Researcher: How does a nanobody grip a site that combines greasy side chains with loop backbone in need of hydrogen bonds? That is the problem on this DUF6950 domain-containing protein, where an N-terminal loop lies beside helices.

The target sequence is MTRFSFWRPALAAYFDSVKDREFAWGTHDCALFSAGGVEAMTGIDFAAGYRGRYSSLAGGLRLLRAEGFATHADLAAKHFAEIHPSQAQVGDIAAIRADDAGLYALGLVQGARILFLSVEGGIGSSDLLSAERAFRI

The starting nanobody is QVQLQESGGGLVQAGGSLRLSCAASGSSLSSILVGWYRQAPGKLRELVAAIVPIGLTFYADSVKGRFTISRDNAKNTVYLQMNSLKAEDTAVYYCNAERATRGALYSYWGQGTQVTVSS

Predicted structure:
């Protein structure tokens, strides 16, 4: 995937624009937070088919599974090359296991950290090397 | 692929306003980064304002608070509203579009429209 010339300031502006936005399934959640960052850098919204079409975690998972994806990390894998997390760079997508059932939280890589949207609200971070999967944007 | 046509330039007195239009054909602007650039005689081309697909905007420091970039997806057109114009805003204004793909970044330019600000 090729990014816009101004992808760095676009990503920075994206973080500023969502930093105070409230968590809401189907409009602003961990997957849609990450997809919004990718759209700011590339113009490609890998979550376009889901945005605004669910209002709960279960609703979002039903939409994913109806289209043949087990997780939203698998949705990202359809659109972007999978890479080892140790090779992820600023603006790439990383997936951290959210529970033992194999669900992932998606986030945007920022150096040694992954930025992700927390259910409690706000942008949290985790260590990049705790990610199980990563995708080149 | 993407063809861009600027319009709305002209002669205007200092303190006045102009609205530039960049109409696109051949592709939707909804997934494209659009920028306005300008080049004054003897100067390098410089970014004035840009808008990304998610609606975020960027401005050169010299035009912040005076210029506004906006997009009308229904008309496939990007606008630059220029208020409180100054003599130093005199330049040829160019529209640029960038399309990111899996393999390449494509860049398209309009032919430019002259803006002249008289004192």
């Amino acid at each position: 995937m090729t990014r816009f010339s101004f992808w760095r300031p676009a990503l920075a502006a994206y973080f500023d624009s969502v930093k105070d936005r409230e968590f809401a399934w189907g409009t602003h959640d961990c997957a849609l937070f990450s997809a919004g960052g990718v759209e700011a850098m590339t113009g490609i919204d890998f979550a376009a088919g889901y945005r605004g079409r669910y209002s709960s975690l279960a609703g979002g998972l039903r939409l994913l599974r109806a289209e043949g994806f087990a997780t939203h990390a698998d949705l990202a894998a359809k659109h972007f090359a999978e890479i080892h997390p140790s090779q992820a760079q600023v603006g790439d997508i990383a997936a951290i296991r959210a529970d033992d059932a194999g669900l992932y939280a998606l986030g945007l890589v920022q150096g040694a950290r992954i930025l992700f949207l927390s259910v409690e609200g706000g942008i949290g971070s985790s260590d990049l090397l705790s990610a199980e999967r990563a995708f080149r944007i | 692929q993407v063809q861009l046509q600027e319009s709305g330039g002209g002669l205007v007195q200092a303190g006045g306003s102009l609205r530039l239009s960049c109409a696109a054909s051949g592709s939707s602007l909804s997934s494209i980064l659009v920028g306005w650039y300008r080049q004054a005689p003897g100067k390098l081309r410089e970014l004035v304002a840009a808008i990304v697909p998610i609606g975020l905007t960027f401005y050169a420091d010299s035009v912040k608070g005076r210029f506004t970039i906006s997009r009308d997806n229904a008309k496939n057109t990007v606008y630059l509203q220029m208020n409180s114009l100054k003599a130093e805003d005199t330049a040829v204004y160019y529209c640029n579009a960038e399309r990111a793909t899996r393999g390449a970044l494509y860049s398209y330019w309009g032919q430019g429209t002259q803006v002249t600000v008289s004192s």

Modeller: The structures and binding effects are all computed, not measured, and may be mistaken. Numbering is sequential along each chain. The binder's CDR3 follows the target's N-terminal loop, CDR1 meets target F4 and F6, and CDR2 rests on the helices. Each design is built on, and compared with, the best so far, called the reference.

Researcher: How do P53N and F58I together affect the thermodynamic favourability of binding?

Modeller: It is predicted to be about unchanged. In CDR2, N53 trades contact with target F4 for a hydrogen bond to target E39, while I58 touches target F6 in place of A13. Gains and losses may cancel, and neither substitution is kept.

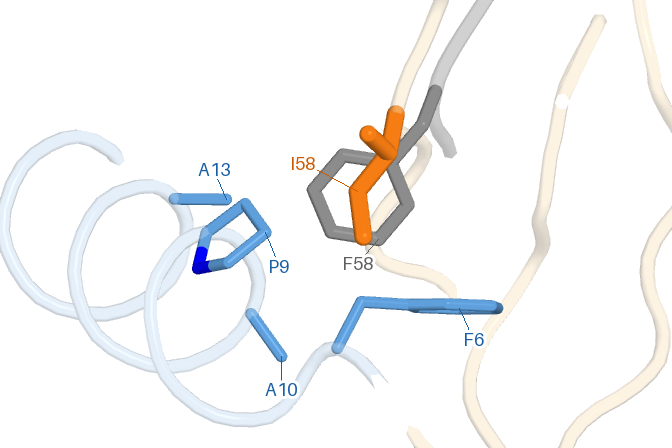
F58I with target F6, P9, A10 and A13, showing the old side chain in gray, the new in orange and the target in blue. The close-ups each come from a single predicted structure, whose polar contacts are dashed; the text counts only contacts that most of the models share.

Researcher: Is the S31I design going to bind worse?

Modeller: No, about equally, by prediction. Both side chains at this CDR1 position only graze target F4 and G43, so the added hydrocarbon probably buries little.

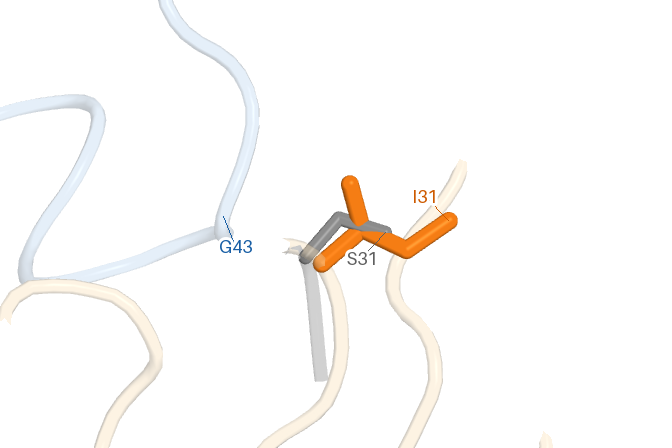
S31I beside target G43.

Researcher: Should L105V be considered a downgrade from the reference?

Modeller: Yes, a predicted downgrade. Valine still touches target T2, but its CDR3 neighbour A104 loses a backbone hydrogen bond to that residue. Branching closer to the backbone may shift the loop.

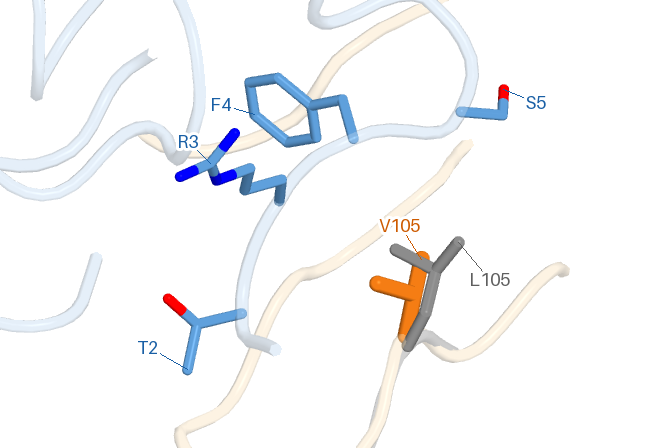
L105V with target T2, R3, F4 and S5.

Researcher: With E98R, is binding tightened or loosened?

Modeller: Greatly loosened, by the look of the prediction. E98 in CDR3 hydrogen-bonds to both the backbone and side chain of target S5, whereas the variant cannot be placed reliably. Arginine is longer and positive, and presumably cannot replace a carboxylate as an acceptor.

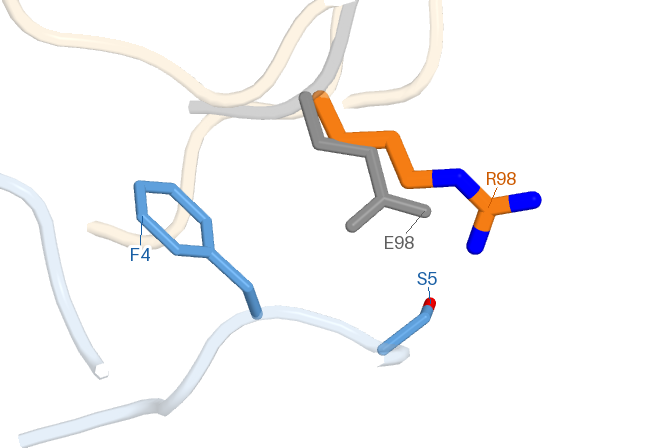
E98R laid onto the earlier design's pose, with target F4 and S5.

Researcher: What does P53Y do to the favourability of binding?

Modeller: It falls sharply in the prediction. The compact proline sits against target F4 and G43, and tyrosine leaves no dependable binding arrangement. Its large ring may not fit there.

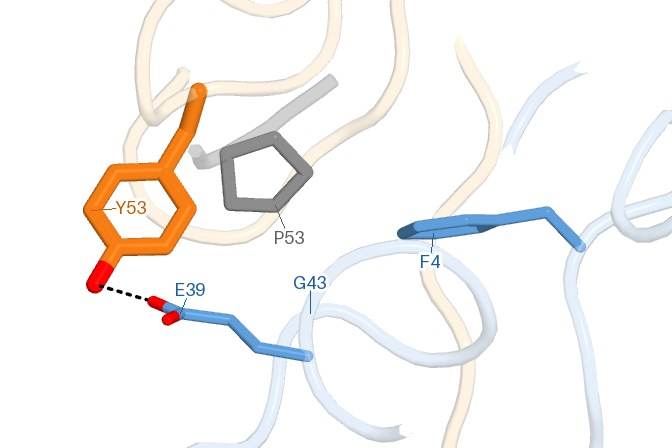
P53Y with target F4, E39 and G43.

Researcher: Will F58I with R102W bind worse?

Modeller: No, the expected binding is about equal. In CDR3, arginine only skims the target, while tryptophan lies against target M1, H79 and F80. However, I58 lacks the contact with target A13, and binder L33 leaves target F6, possibly offsetting that packing.

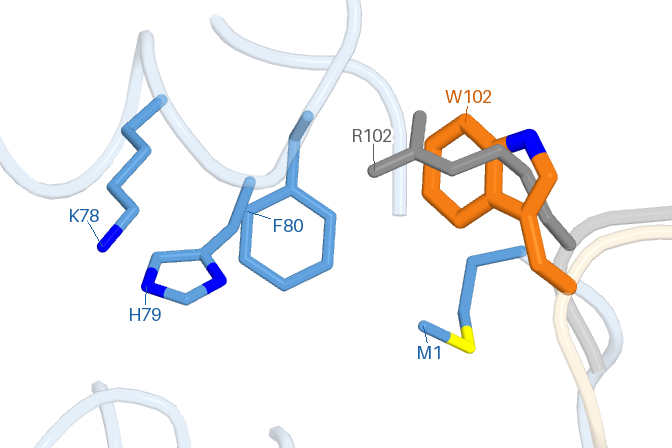
R102W with target M1, K78, H79 and F80.

Researcher: Does A104L count as a downgrade?

Modeller: Yes, as modelled. The backbone hydrogen bond to target T2 survives and binder L105 reaches target F4, but binder A100 and I54 lose target F4 and Y14, respectively. The bulkier side chain adds no contact itself and may unsettle the fit.

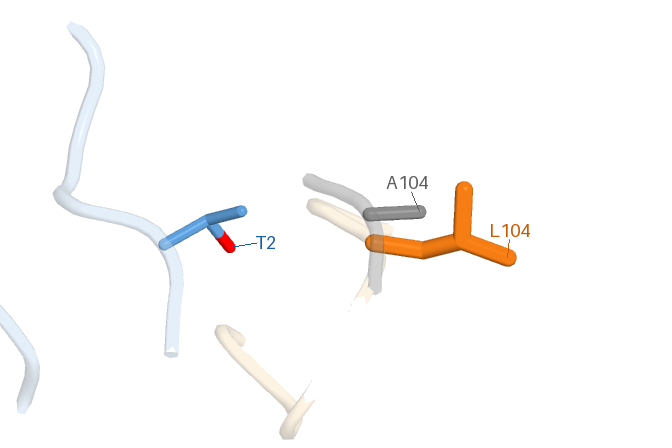
A104L beside target T2.

Researcher: Does E98M tighten or loosen binding?

Modeller: It loosens predicted binding considerably, and no convincing complex emerges. Methionine is roughly glutamate's size but lacks the oxygens that bond to target S5, which suggests that filling the space is not enough.

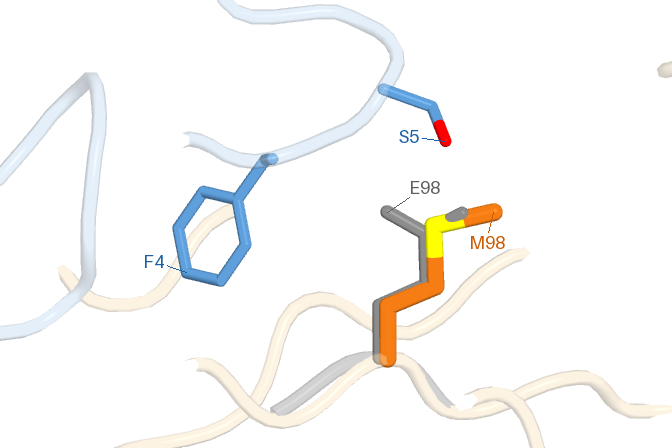
E98M overlaid on the earlier design's pose, with target F4 and S5.

Researcher: How does the favourability of binding respond to G103D?

Modeller: It is computed to go up, so G103D enters the reference. Both residues at this CDR3 position merely brush target T2, and the contacts do not explain the gain. Replacing flexible glycine might steady the loop.

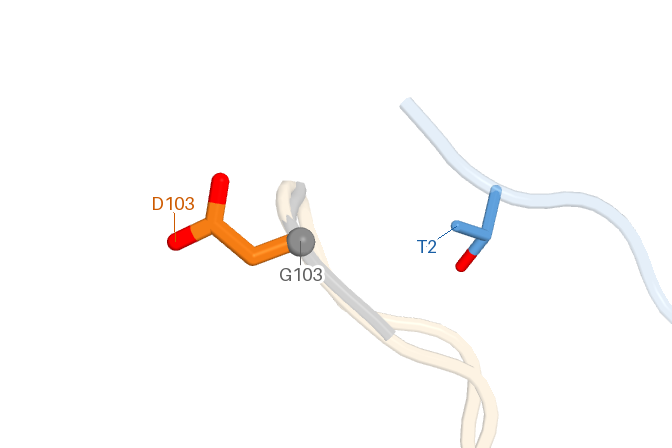
G103D beside target T2.

Researcher: Is D103E going to bind worse?

Modeller: No, it is predicted to bind about equally, and D103 stays. Glutamate retains the charge and the marginal contact with target T2, so its extra length apparently offers nothing.

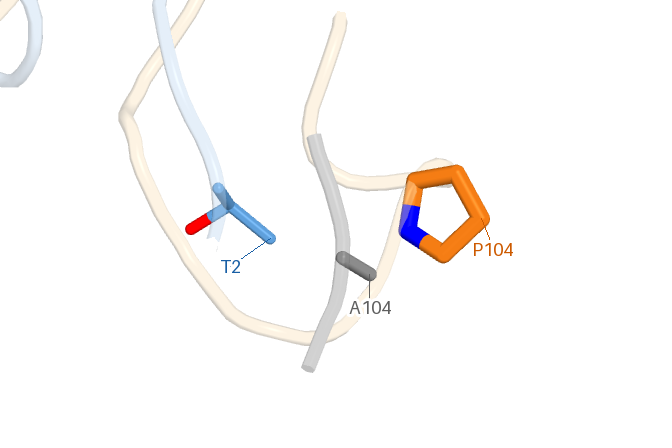
D103E, with no target residue near enough to be drawn.

Researcher: Would L33I be a downgrade?

Modeller: Yes, a large one in the prediction. Leucine in CDR1 spans target F4 and F6, but isoleucine reaches only F4. Binder F58 also loses target A13, although binder L56 gains target S17. As the two side chains are isomers, shape is the likely cause.

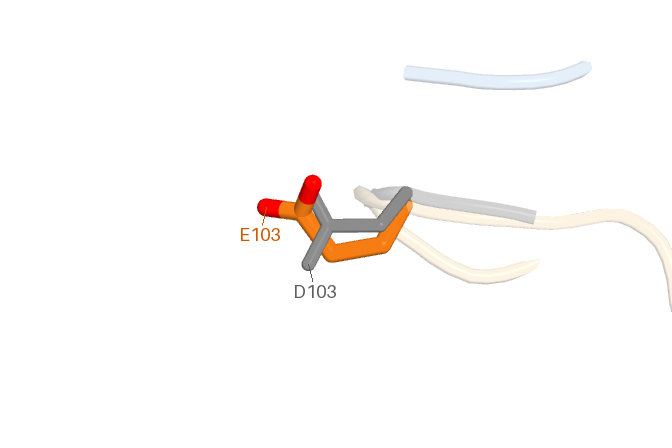
D103E, with no target residue near enough to be drawn.

Researcher: Before going on, how do I32Y and A104P together affect binding against that same reference?

Modeller: They loosen it greatly, as modelled, leaving no trustworthy placement. I32 in CDR1 only grazes target F4, while the backbone of binder A104 hydrogen-bonds to target T2. Proline lacks an amide hydrogen and restricts the backbone, which could disrupt that bond, but this design cannot separate the substitutions.

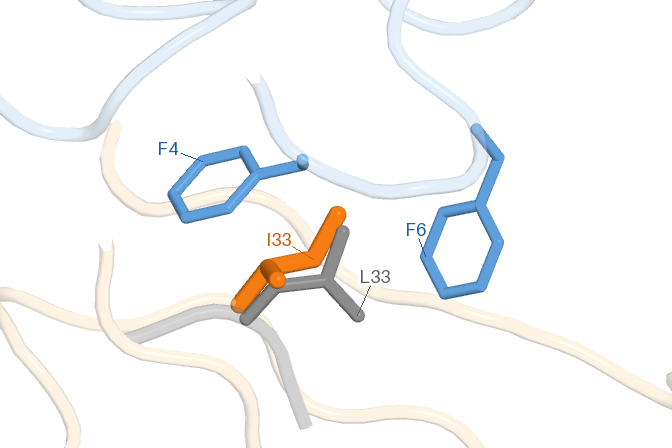
L33I with target F4 and F6.

Researcher: How does V52T affect the favourability of binding?

Modeller: It goes up in the prediction, and V52T is carried forward. Valine in CDR2 hardly reaches target A10 and A40, whereas the similarly shaped but more polar threonine settles against A10. Binder F58 moves from target A13 to F6, and binder L33 releases F6. A subtle repacking may account for the gain.

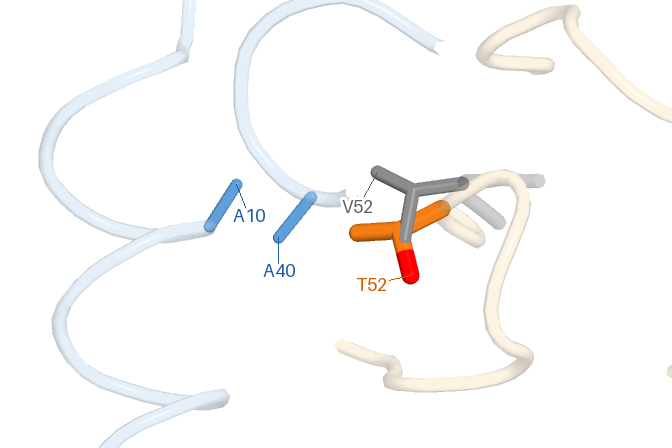
V52T with target A10 and A40.

Researcher: Will S31I with I32Y bind worse?

Modeller: No, it is expected to bind better, and both join the reference. The old CDR1 residues skim target F4, and the new ones make no lasting contact. Binder T52, P53 and I54 even lose target A10, G43 and Y14, respectively. The contacts leave this gain unexplained, and neither substitution can take sole credit.

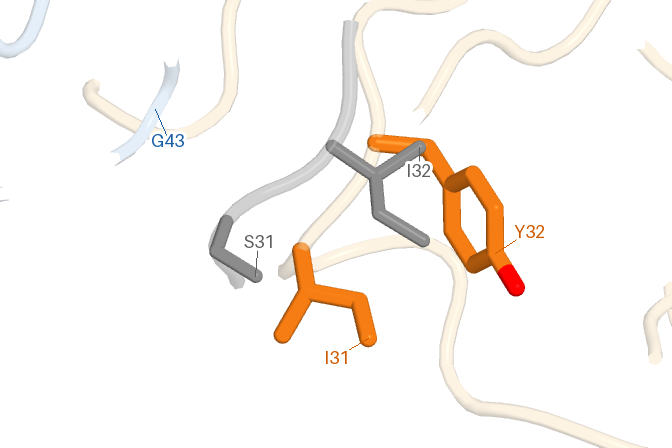
S31I and I32Y with target G43.

Researcher: Is A100Q a downgrade from this reference?

Modeller: Yes, a computed downgrade. Alanine in CDR3 nestles against target T2, F4 and T42. Glutamine instead touches target M1 and T2 and bonds to the backbone of T2, while binder T101 and A104 lose their hydrogen bonds to that residue. The longer side chain seems to displace its neighbours.

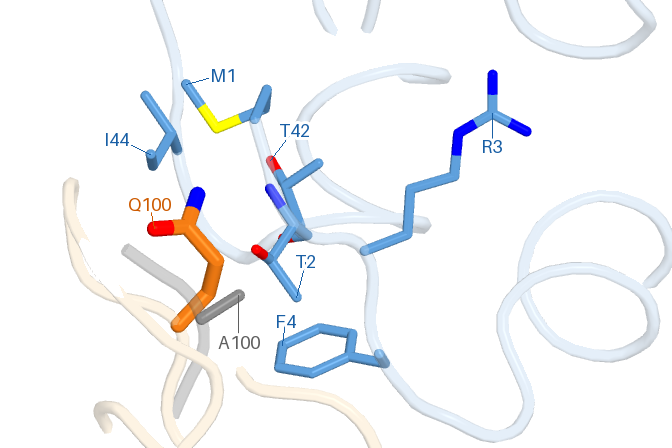
A100Q with target M1, T2, R3, F4, T42 and I44.

Researcher: With R102V and D103T, is binding tighter or looser?

Modeller: Seemingly neither, as modelled, so the reference stands. V102 loses arginine's hydrogen bond to the backbone of target H79 but retains the backbone pairing with target M1. T103, like aspartate, scarcely meets target T2. This pair of charges appears dispensable.

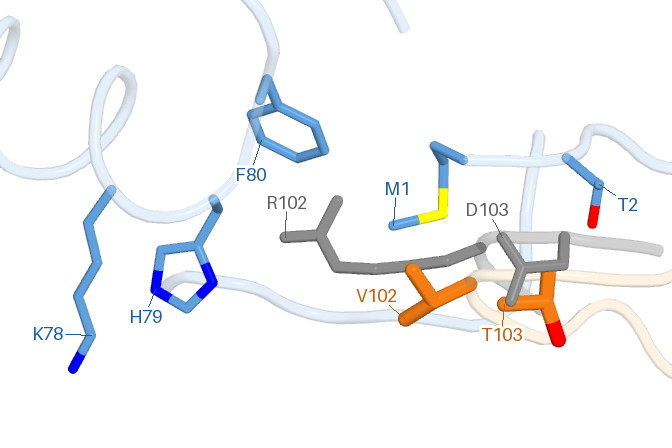
R102V and D103T with target M1, T2, K78, H79 and F80.

Researcher: What happens to the favourability of binding with E98A?

Modeller: It is predicted to drop steeply, with no reliable fit to the target. Alanine cannot make glutamate's hydrogen bonds to target S5. As with arginine and methionine, the missing carboxylate is the likely reason.

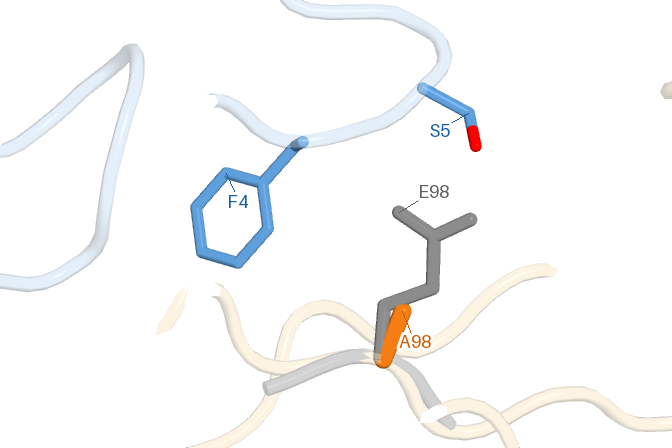
E98A superimposed on the earlier design's pose, with target F4 and S5.

Researcher: Which design is best overall?

Modeller: The one carrying S31I, I32Y, V52T and G103D. It is predicted to bind far better than the start, with a confidently modelled interface.

Its sequence is QVQLQESGGGLVQAGGSLRLSCAASGSSLSIYLVGWYRQAPGKLRELVAAITPIGLTFYADSVKGRFTISRDNAKNTVYLQMNSLKAEDTAVYYCNAERATRDALYSYWGQGTQVTVSS

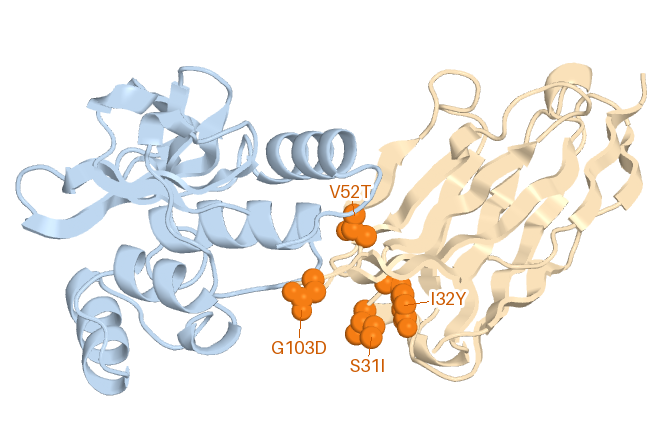
The whole final complex, with the target in pale blue, the binder in pale orange and the substituted side chains as orange spheres.

Researcher: What does this target want from a binder?

Modeller: The predictions favour glutamate at binder position 98 to hydrogen-bond with target S5, and a CDR3 backbone that bonds to target M1 and T2 through positions 101, 102 and 104. They prefer small alanines at 100 and 104, and leucine at 105.

Hydrophobic packing carries the rest: binder L33, P53, A100 and L105 meet target F4, binder Y37, L47 and F58 meet target F6, and binder I54, L56 and F58 cover the helices. Binder T52, D103 and the I31 and Y32 pair are favoured despite little direct contact. The predictions argue against removing the carboxylate at 98, adding much bulk at 53, 100 or 104, and putting beta-branched residues at 33 or 105.